User: What surface of the target does the binder cover?

Model: On this bacterial peroxiredoxin, it covers a largely nonpolar patch of strands, loops and neighbouring helices, with charged residues at the rim. Every structure and outcome here is a computed prediction, and none comes from an experiment.

User: The binder is a 70-residue minibinder, and these are the sequences.

Target: MEKWVLQVMTGENWEHVLMMVKQNLERVDLKVVALGKAVVPLFAPGKVRQAMEEAVANGLNLEICTVSMEGAGLSGAELPKGATAQPGLVAISEARQQGYTYFVVA

Starting binder: MSKERLINLLDLLEDALSQMVQVLEAFTNDVIKNGNITPESIKETREKIEAYLDFIRMFEKYLIREMKKQ

Predicted structure:
Amino acid sequence: MEKWVLQVMTGENWEHVLMMVKQNLERVDLKVVALGKAVVPLFAPGKVRQAMEEAVANGLNLEICTVSMEGAGLSGAELPKGATAQPGLVAISEARQQGYTYFVVA
Amino acid sequence: MSKERLINLLDLLEDALSQMVQVLEAFTNDVIKNGNITPESIKETREKIEAYLDFIRMFEKYLIREMKKQ
């Protein structure tokens, strides 16, 4: 089974990410790491948060960059259901060491 | 921070920078091969590069923070 770690850096990328998740989650071990401005839509009620919570329920690993949350004033905010938080660079580096192919969704 | 962790983070930085260069190469090749240069294609390429710049700044901030711990 292929293993992908997707780095998501801006809010504009979420539609593309959601399409990739929908098409590949059953075939690929998927991790998504949200960082930079991309973290913000995950903490607002809406389509992005809801879709990502559904994807996590179906096996997606969602990690949210704590450094980015801090910069956005979201420290201590409630994470999307089933998501985890750590420095995004650590999450990506650890995934690469575990054999995940690194993609930047830009 | 361990030496192994630092080496792995620097390797990640190199990969991210390489992918940023690939964005510029793809844009340049599209211009050369197809004459595809429009305000939209320039804007899209610029926005991708700016996102990588923001990532590099975050990388710097994270490393400085870690160095201050030890």

Each round edits the template, the best binder so far. Tyr62, on the binder's second helix, rests against the target's Pro87, Leu89 and Val90. Is Y62L favourable for binding?

Model: No, it is predicted to be strongly unfavourable. The binder can no longer be placed reliably, perhaps because leucine cannot cover the surface the ring does.

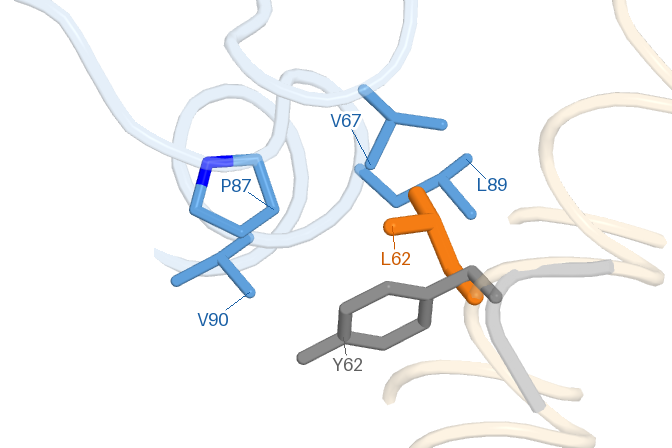
Y62L laid onto the template's pose near Pro87, Leu89 and Val90, with the old side chain gray, the new one orange and target residues blue. Only one of the repeated predictions is pictured each time, with dashes for its possible hydrogen bonds; a bond that most other predictions lack is treated as absent in the text.

User: Leu12, on the first helix, nestles among the target's Leu89, Ile92, Ser93, Arg96 and Tyr102. Is L12F a help, a hindrance or neither?

Model: A predicted hindrance. The pose becomes uncertain, possibly because a rigid ring fits poorly into this enclosed spot.

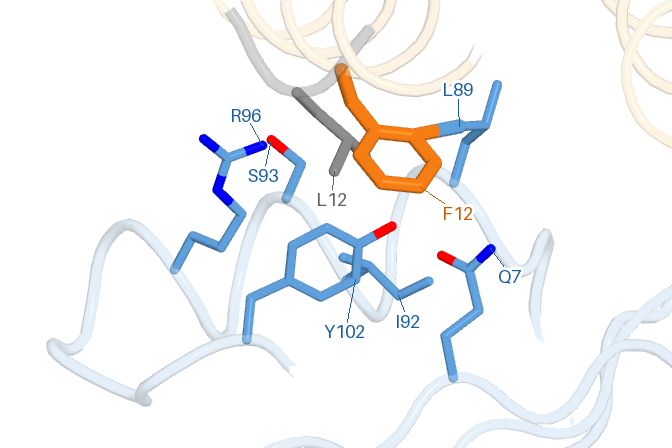
L12F among the target's Leu89, Ile92, Arg96 and Tyr102.

User: Ala51, on the second helix, touches the target's Met9. Would A51Y destabilise the complex?

Model: No, predicted stability stays about the same. Tyrosine hydrogen-bonds to the target's Gln7 and meets Met9, Thr10, Val104 and Ala106. However, the binder's Asp15 and Gln19 lose contact with the target's Tyr102, which may offset those gains. The template stays.

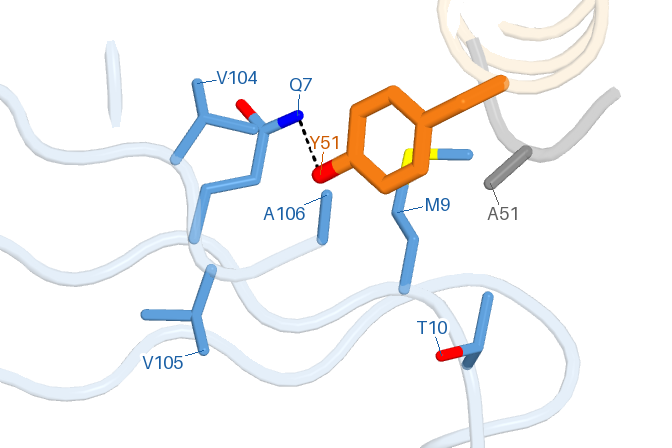
A51Y beside the target's Gln7, Met9, Thr10 and Val104.

User: Asn8, on the first helix, lies against the target's Gln97. Is N8Y favourable?

Model: No, modelled binding is far worse, with no dependable placement. Tyrosine may be too bulky for this polar edge.

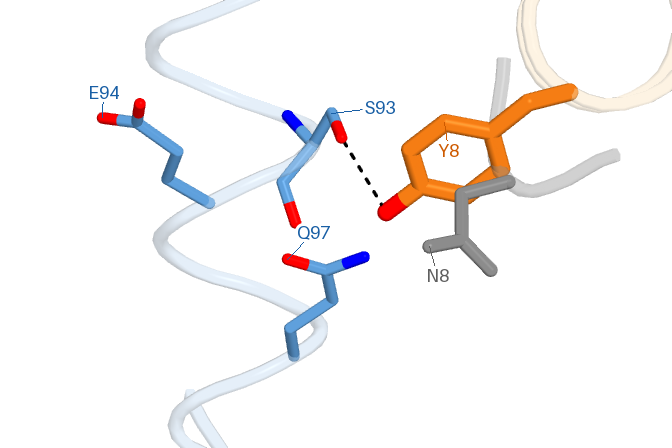
N8Y near the target's Ser93, Glu94 and Gln97.

User: What is your verdict on R5F? The binder's Arg5 only grazes the target's Val90.

Model: A major hindrance, by prediction, leaving the pose unresolved. That faint contact doesn't explain it, though losing a positive charge near the target's Glu94 might contribute.

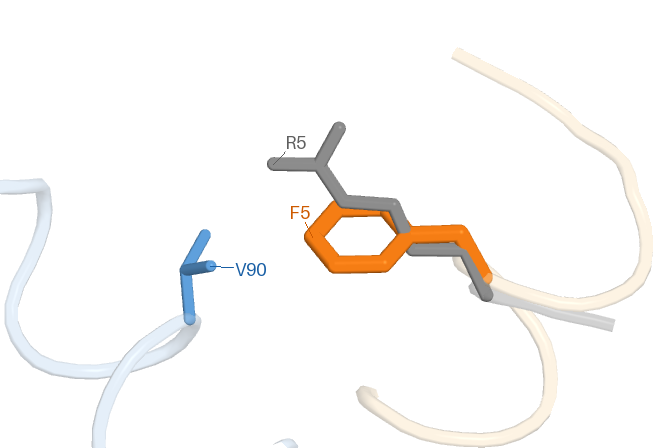
R5F near the target's Val90.

User: The binder's Leu9 touches the target's Leu89, and its Glu47 sits near the like-charged target Glu12. Would L9N/E47Q destabilise the complex?

Model: Yes, probably severely, and no clear binding arrangement emerges. Putting polar asparagine against a leucine may outweigh any relief of charge repulsion, but the edits aren't tested separately.

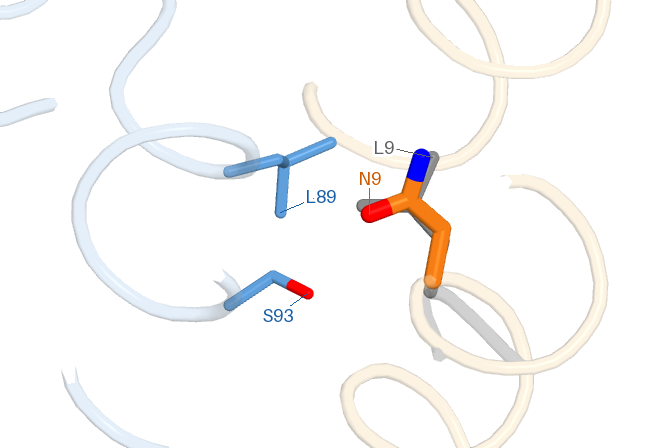
L9N laid onto the template's pose beside the target's Leu89 and Ser93.

User: On the second helix, Tyr52 contacts the target's Met9 and Val104, and Phe59 contacts its Leu89. Is Y52F/F59K favourable?

Model: No, it is computed to be very unfavourable, with the binder's position in doubt. Lysine brings charge to a nonpolar contact, a plausible cause, although the lost tyrosine hydroxyl could also matter.

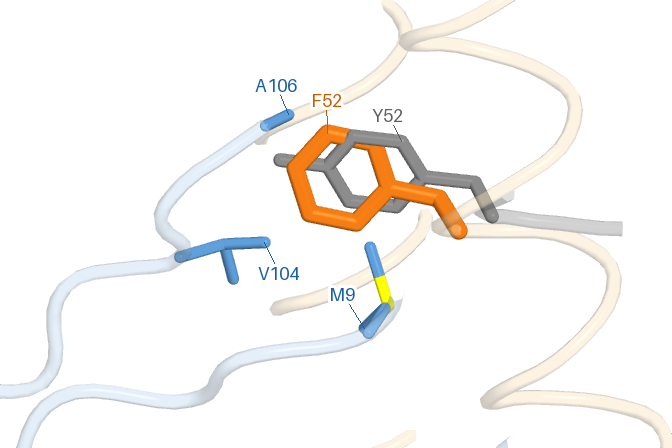
Y52F laid onto the template's pose near the target's Met9, Val104 and Ala106.

User: Back to the binder's Leu12, in its niche between the target's Leu89, Ile92 and Tyr102. Does L12E help or hinder?

Model: It is expected to hinder greatly, and the pose is again unreliable. Burying a carboxylate is costly, even near the target's Arg96. Together with L12F, this suggests the niche selects for both shape and nonpolar character.

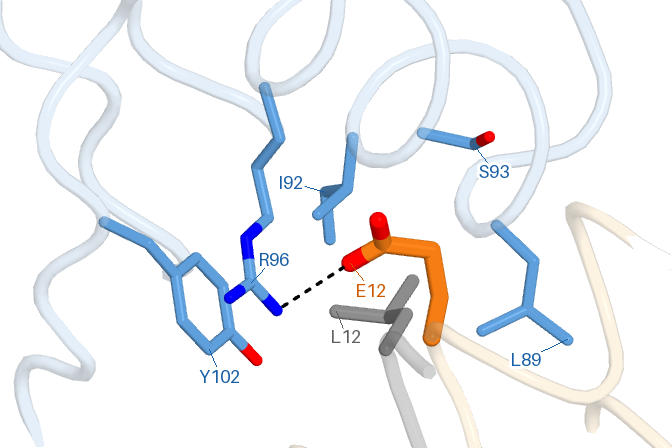
L12E among the target's Leu89, Ile92, Arg96 and Tyr102.

User: Ser18, on the first helix, has no lasting target contact, while Met58, on the second, touches the target's Leu35. Would S18R/M58F destabilise the complex?

Model: No, the complex is likely much more stable, and this becomes the template. Phe58 spans the target's Met9, Leu35 and Leu89, while Arg18 makes no consistent contact. The ring may fill a nonpolar hollow better, though this pair cannot settle the credit.

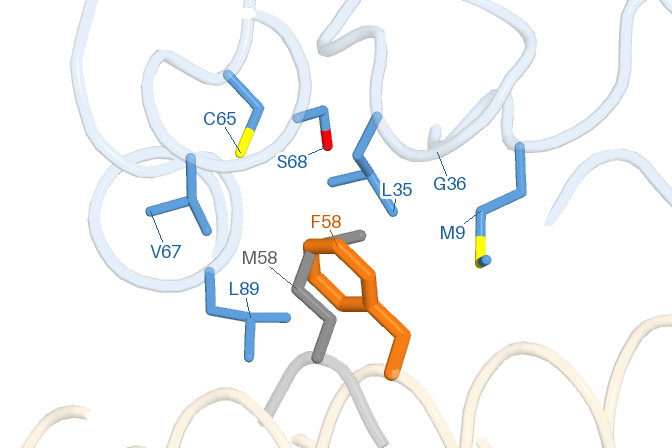
M58F among the target's Met9, Leu35, Val67 and Leu89.

User: With the binder's Phe58 now against those three target residues, is F58I favourable?

Model: No, predicted binding falls sharply. Isoleucine keeps the target's Leu35 and adds Val67, but loses Met9 and Leu89. Being nonpolar seems insufficient here without the reach of a ring.

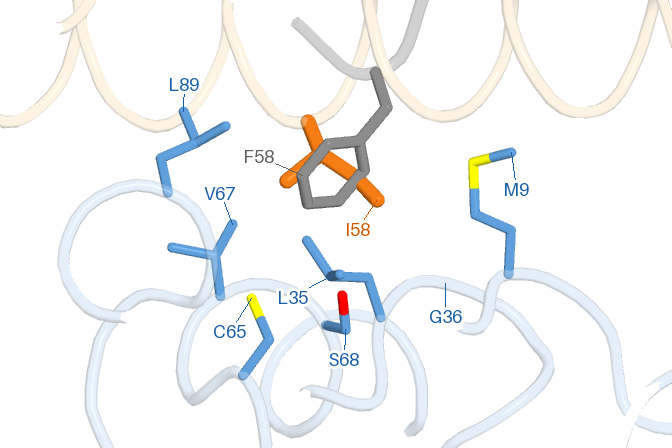
F58I among the target's Met9, Leu35, Val67 and Leu89.

User: In this template, the binder's Ala51 just brushes the target's Ala106. Is A51I a help, a hindrance or neither?

Model: A predicted help, so it joins the template. Isoleucine settles against the target's Met9, Thr10 and Ala106. It probably fills space that alanine leaves empty, with less bulk than tyrosine.

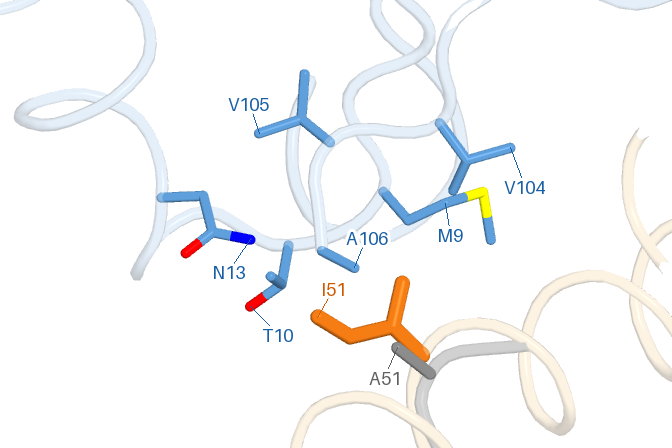
A51I beside the target's Met9, Thr10 and Ala106.

User: Ile51 holds those contacts, and the binder's Phe58 now touches the target's Leu35 and Leu89. Would I51V/F58H destabilise the complex?

Model: No, computed stability is about level, and the template is unchanged. Valine keeps the target's Met9 and Ala106 but loses Thr10. Histidine retains Leu35 and Leu89 and adds Val67, consistent with a flat ring suiting position 58.

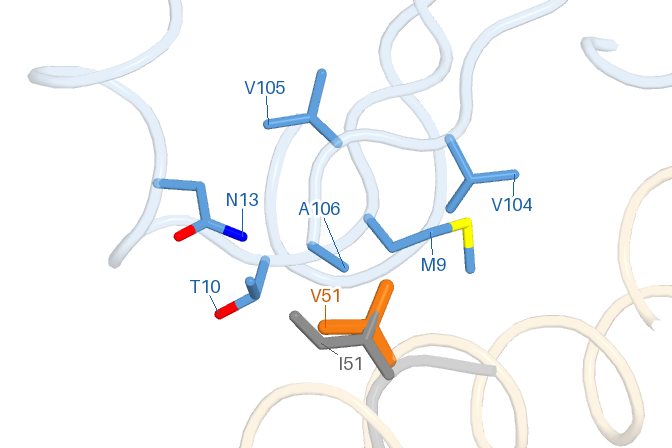
I51V beside the target's Met9, Thr10 and Ala106.

User: On the first helix, Asp11 hardly reaches the target's Arg96. Gln19 hydrogen-bonds to the target backbone at Tyr102 and Val104 and touches Phe103. Is D11S/Q19R favourable?

Model: No, it is modelled as highly unfavourable. Ser11 remains marginal, while Arg19 keeps the Tyr102 bond but loses the one to Val104. Glutamine's amide can both donate and accept hydrogen bonds, whereas arginine's side chain only donates. That may explain the drop, though removing Asp11's charge could contribute.

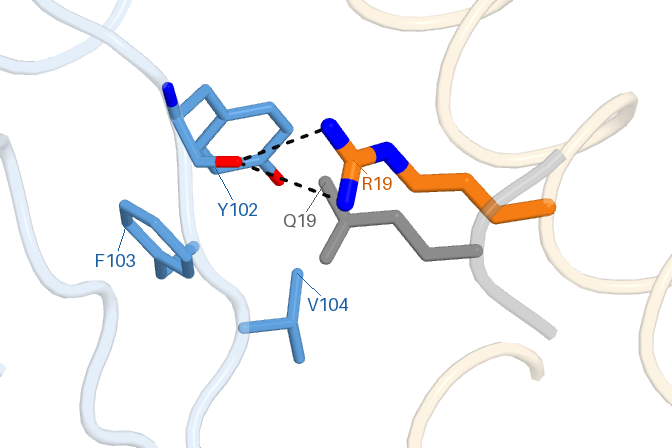
Q19R beside the target's Tyr102, Phe103 and Val104.

User: The binder's Asn8 still meets the target's Gln97. What is your verdict on N8Q?

Model: Neither help nor hindrance, as predicted, so Asn8 stays. Glutamine keeps the same contact, suggesting that this edge accepts a slightly longer amide more readily than a large ring.

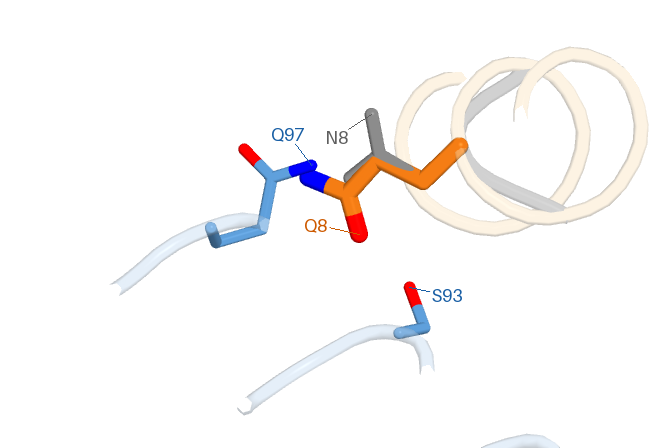
N8Q near the target's Ser93 and Gln97.

User: The binder's Asp15 forms a salt bridge with the target's Arg96 and touches Tyr102, while its Tyr52 lies against the target's Val104 and Ala106. Would D15K/Y52L destabilise the complex?

Model: Yes, the expected loss is large, and no trustworthy pose remains. Lysine would turn attraction to Arg96 into repulsion, and leucine offers less surface than tyrosine. Either or both could be responsible.

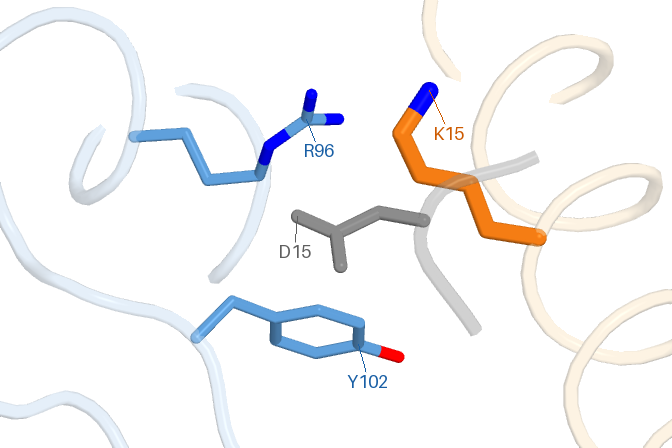
D15K near the target's Arg96 and Tyr102.

User: The binder's Gln19 bonds to the target backbone at Tyr102 and Val104, and its Ile51 contacts the target's Met9, Thr10 and Ala106. Is Q19Y/I51H favourable?

Model: No, predicted binding is much poorer. Tyr19 keeps the Tyr102 bond and touches Val104 without bonding to it, while His51 retains only Ala106. Both lost hydrogen bonding and thinner packing may contribute.

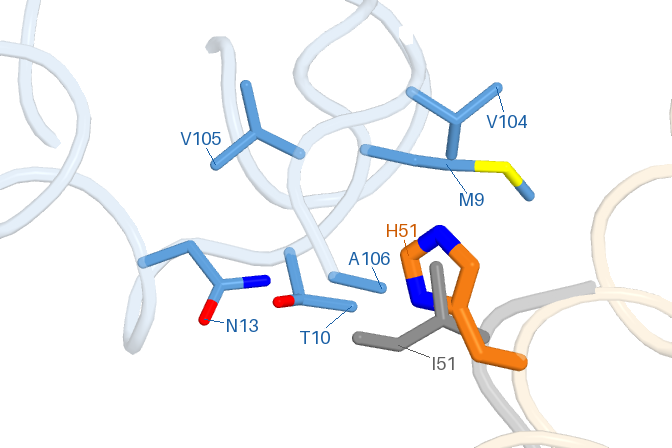
I51H near the target's Met9, Thr10 and Ala106.

User: Which design is best overall?

Model: The template carrying S18R/A51I/M58F, which is predicted to bind far better than the start, with a confidently modelled interface.

Final binder: MSKERLINLLDLLEDALRQMVQVLEAFTNDVIKNGNITPESIKETREKIEIYLDFIRFFEKYLIREMKKQ

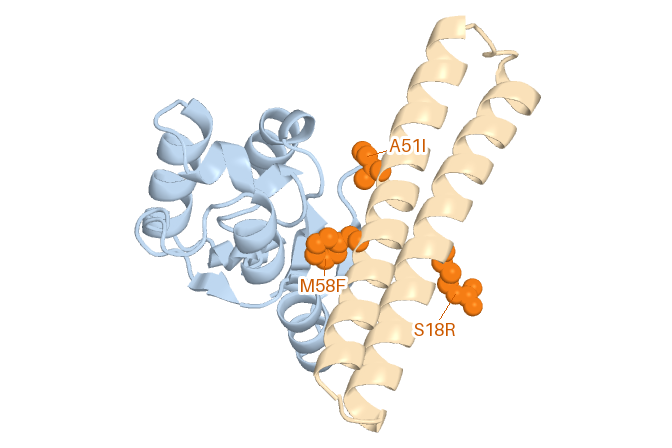
The final complex, with the target pale blue, the binder pale orange and side chains differing from the start as orange spheres.

User: What does this target want from a binder?

Model: The predictions favour a well-fitted nonpolar core. On the binder's second helix, that means a ring at 58 against the target's Leu35 and Leu89, a medium branched side chain at 51 by Met9 and Ala106, and tyrosine at 62 over Pro87. On the first helix, they favour leucine at 12. The binder's Leu9, Phe55 and Phe59 also surround the target's Leu89, and its Tyr52 covers Val104, though none is tested alone.

At the rim, they favour a modest amide at binder position 8 and keeping Arg5. Evidence from paired edits also supports the binder's Gln19 against the target backbone and its Asp15 opposite the target's Arg96. They disfavour charge in the core, aromatic rings at binder positions 5, 8 and 12, and replacing the rings at 58 and 62 with branched aliphatic side chains.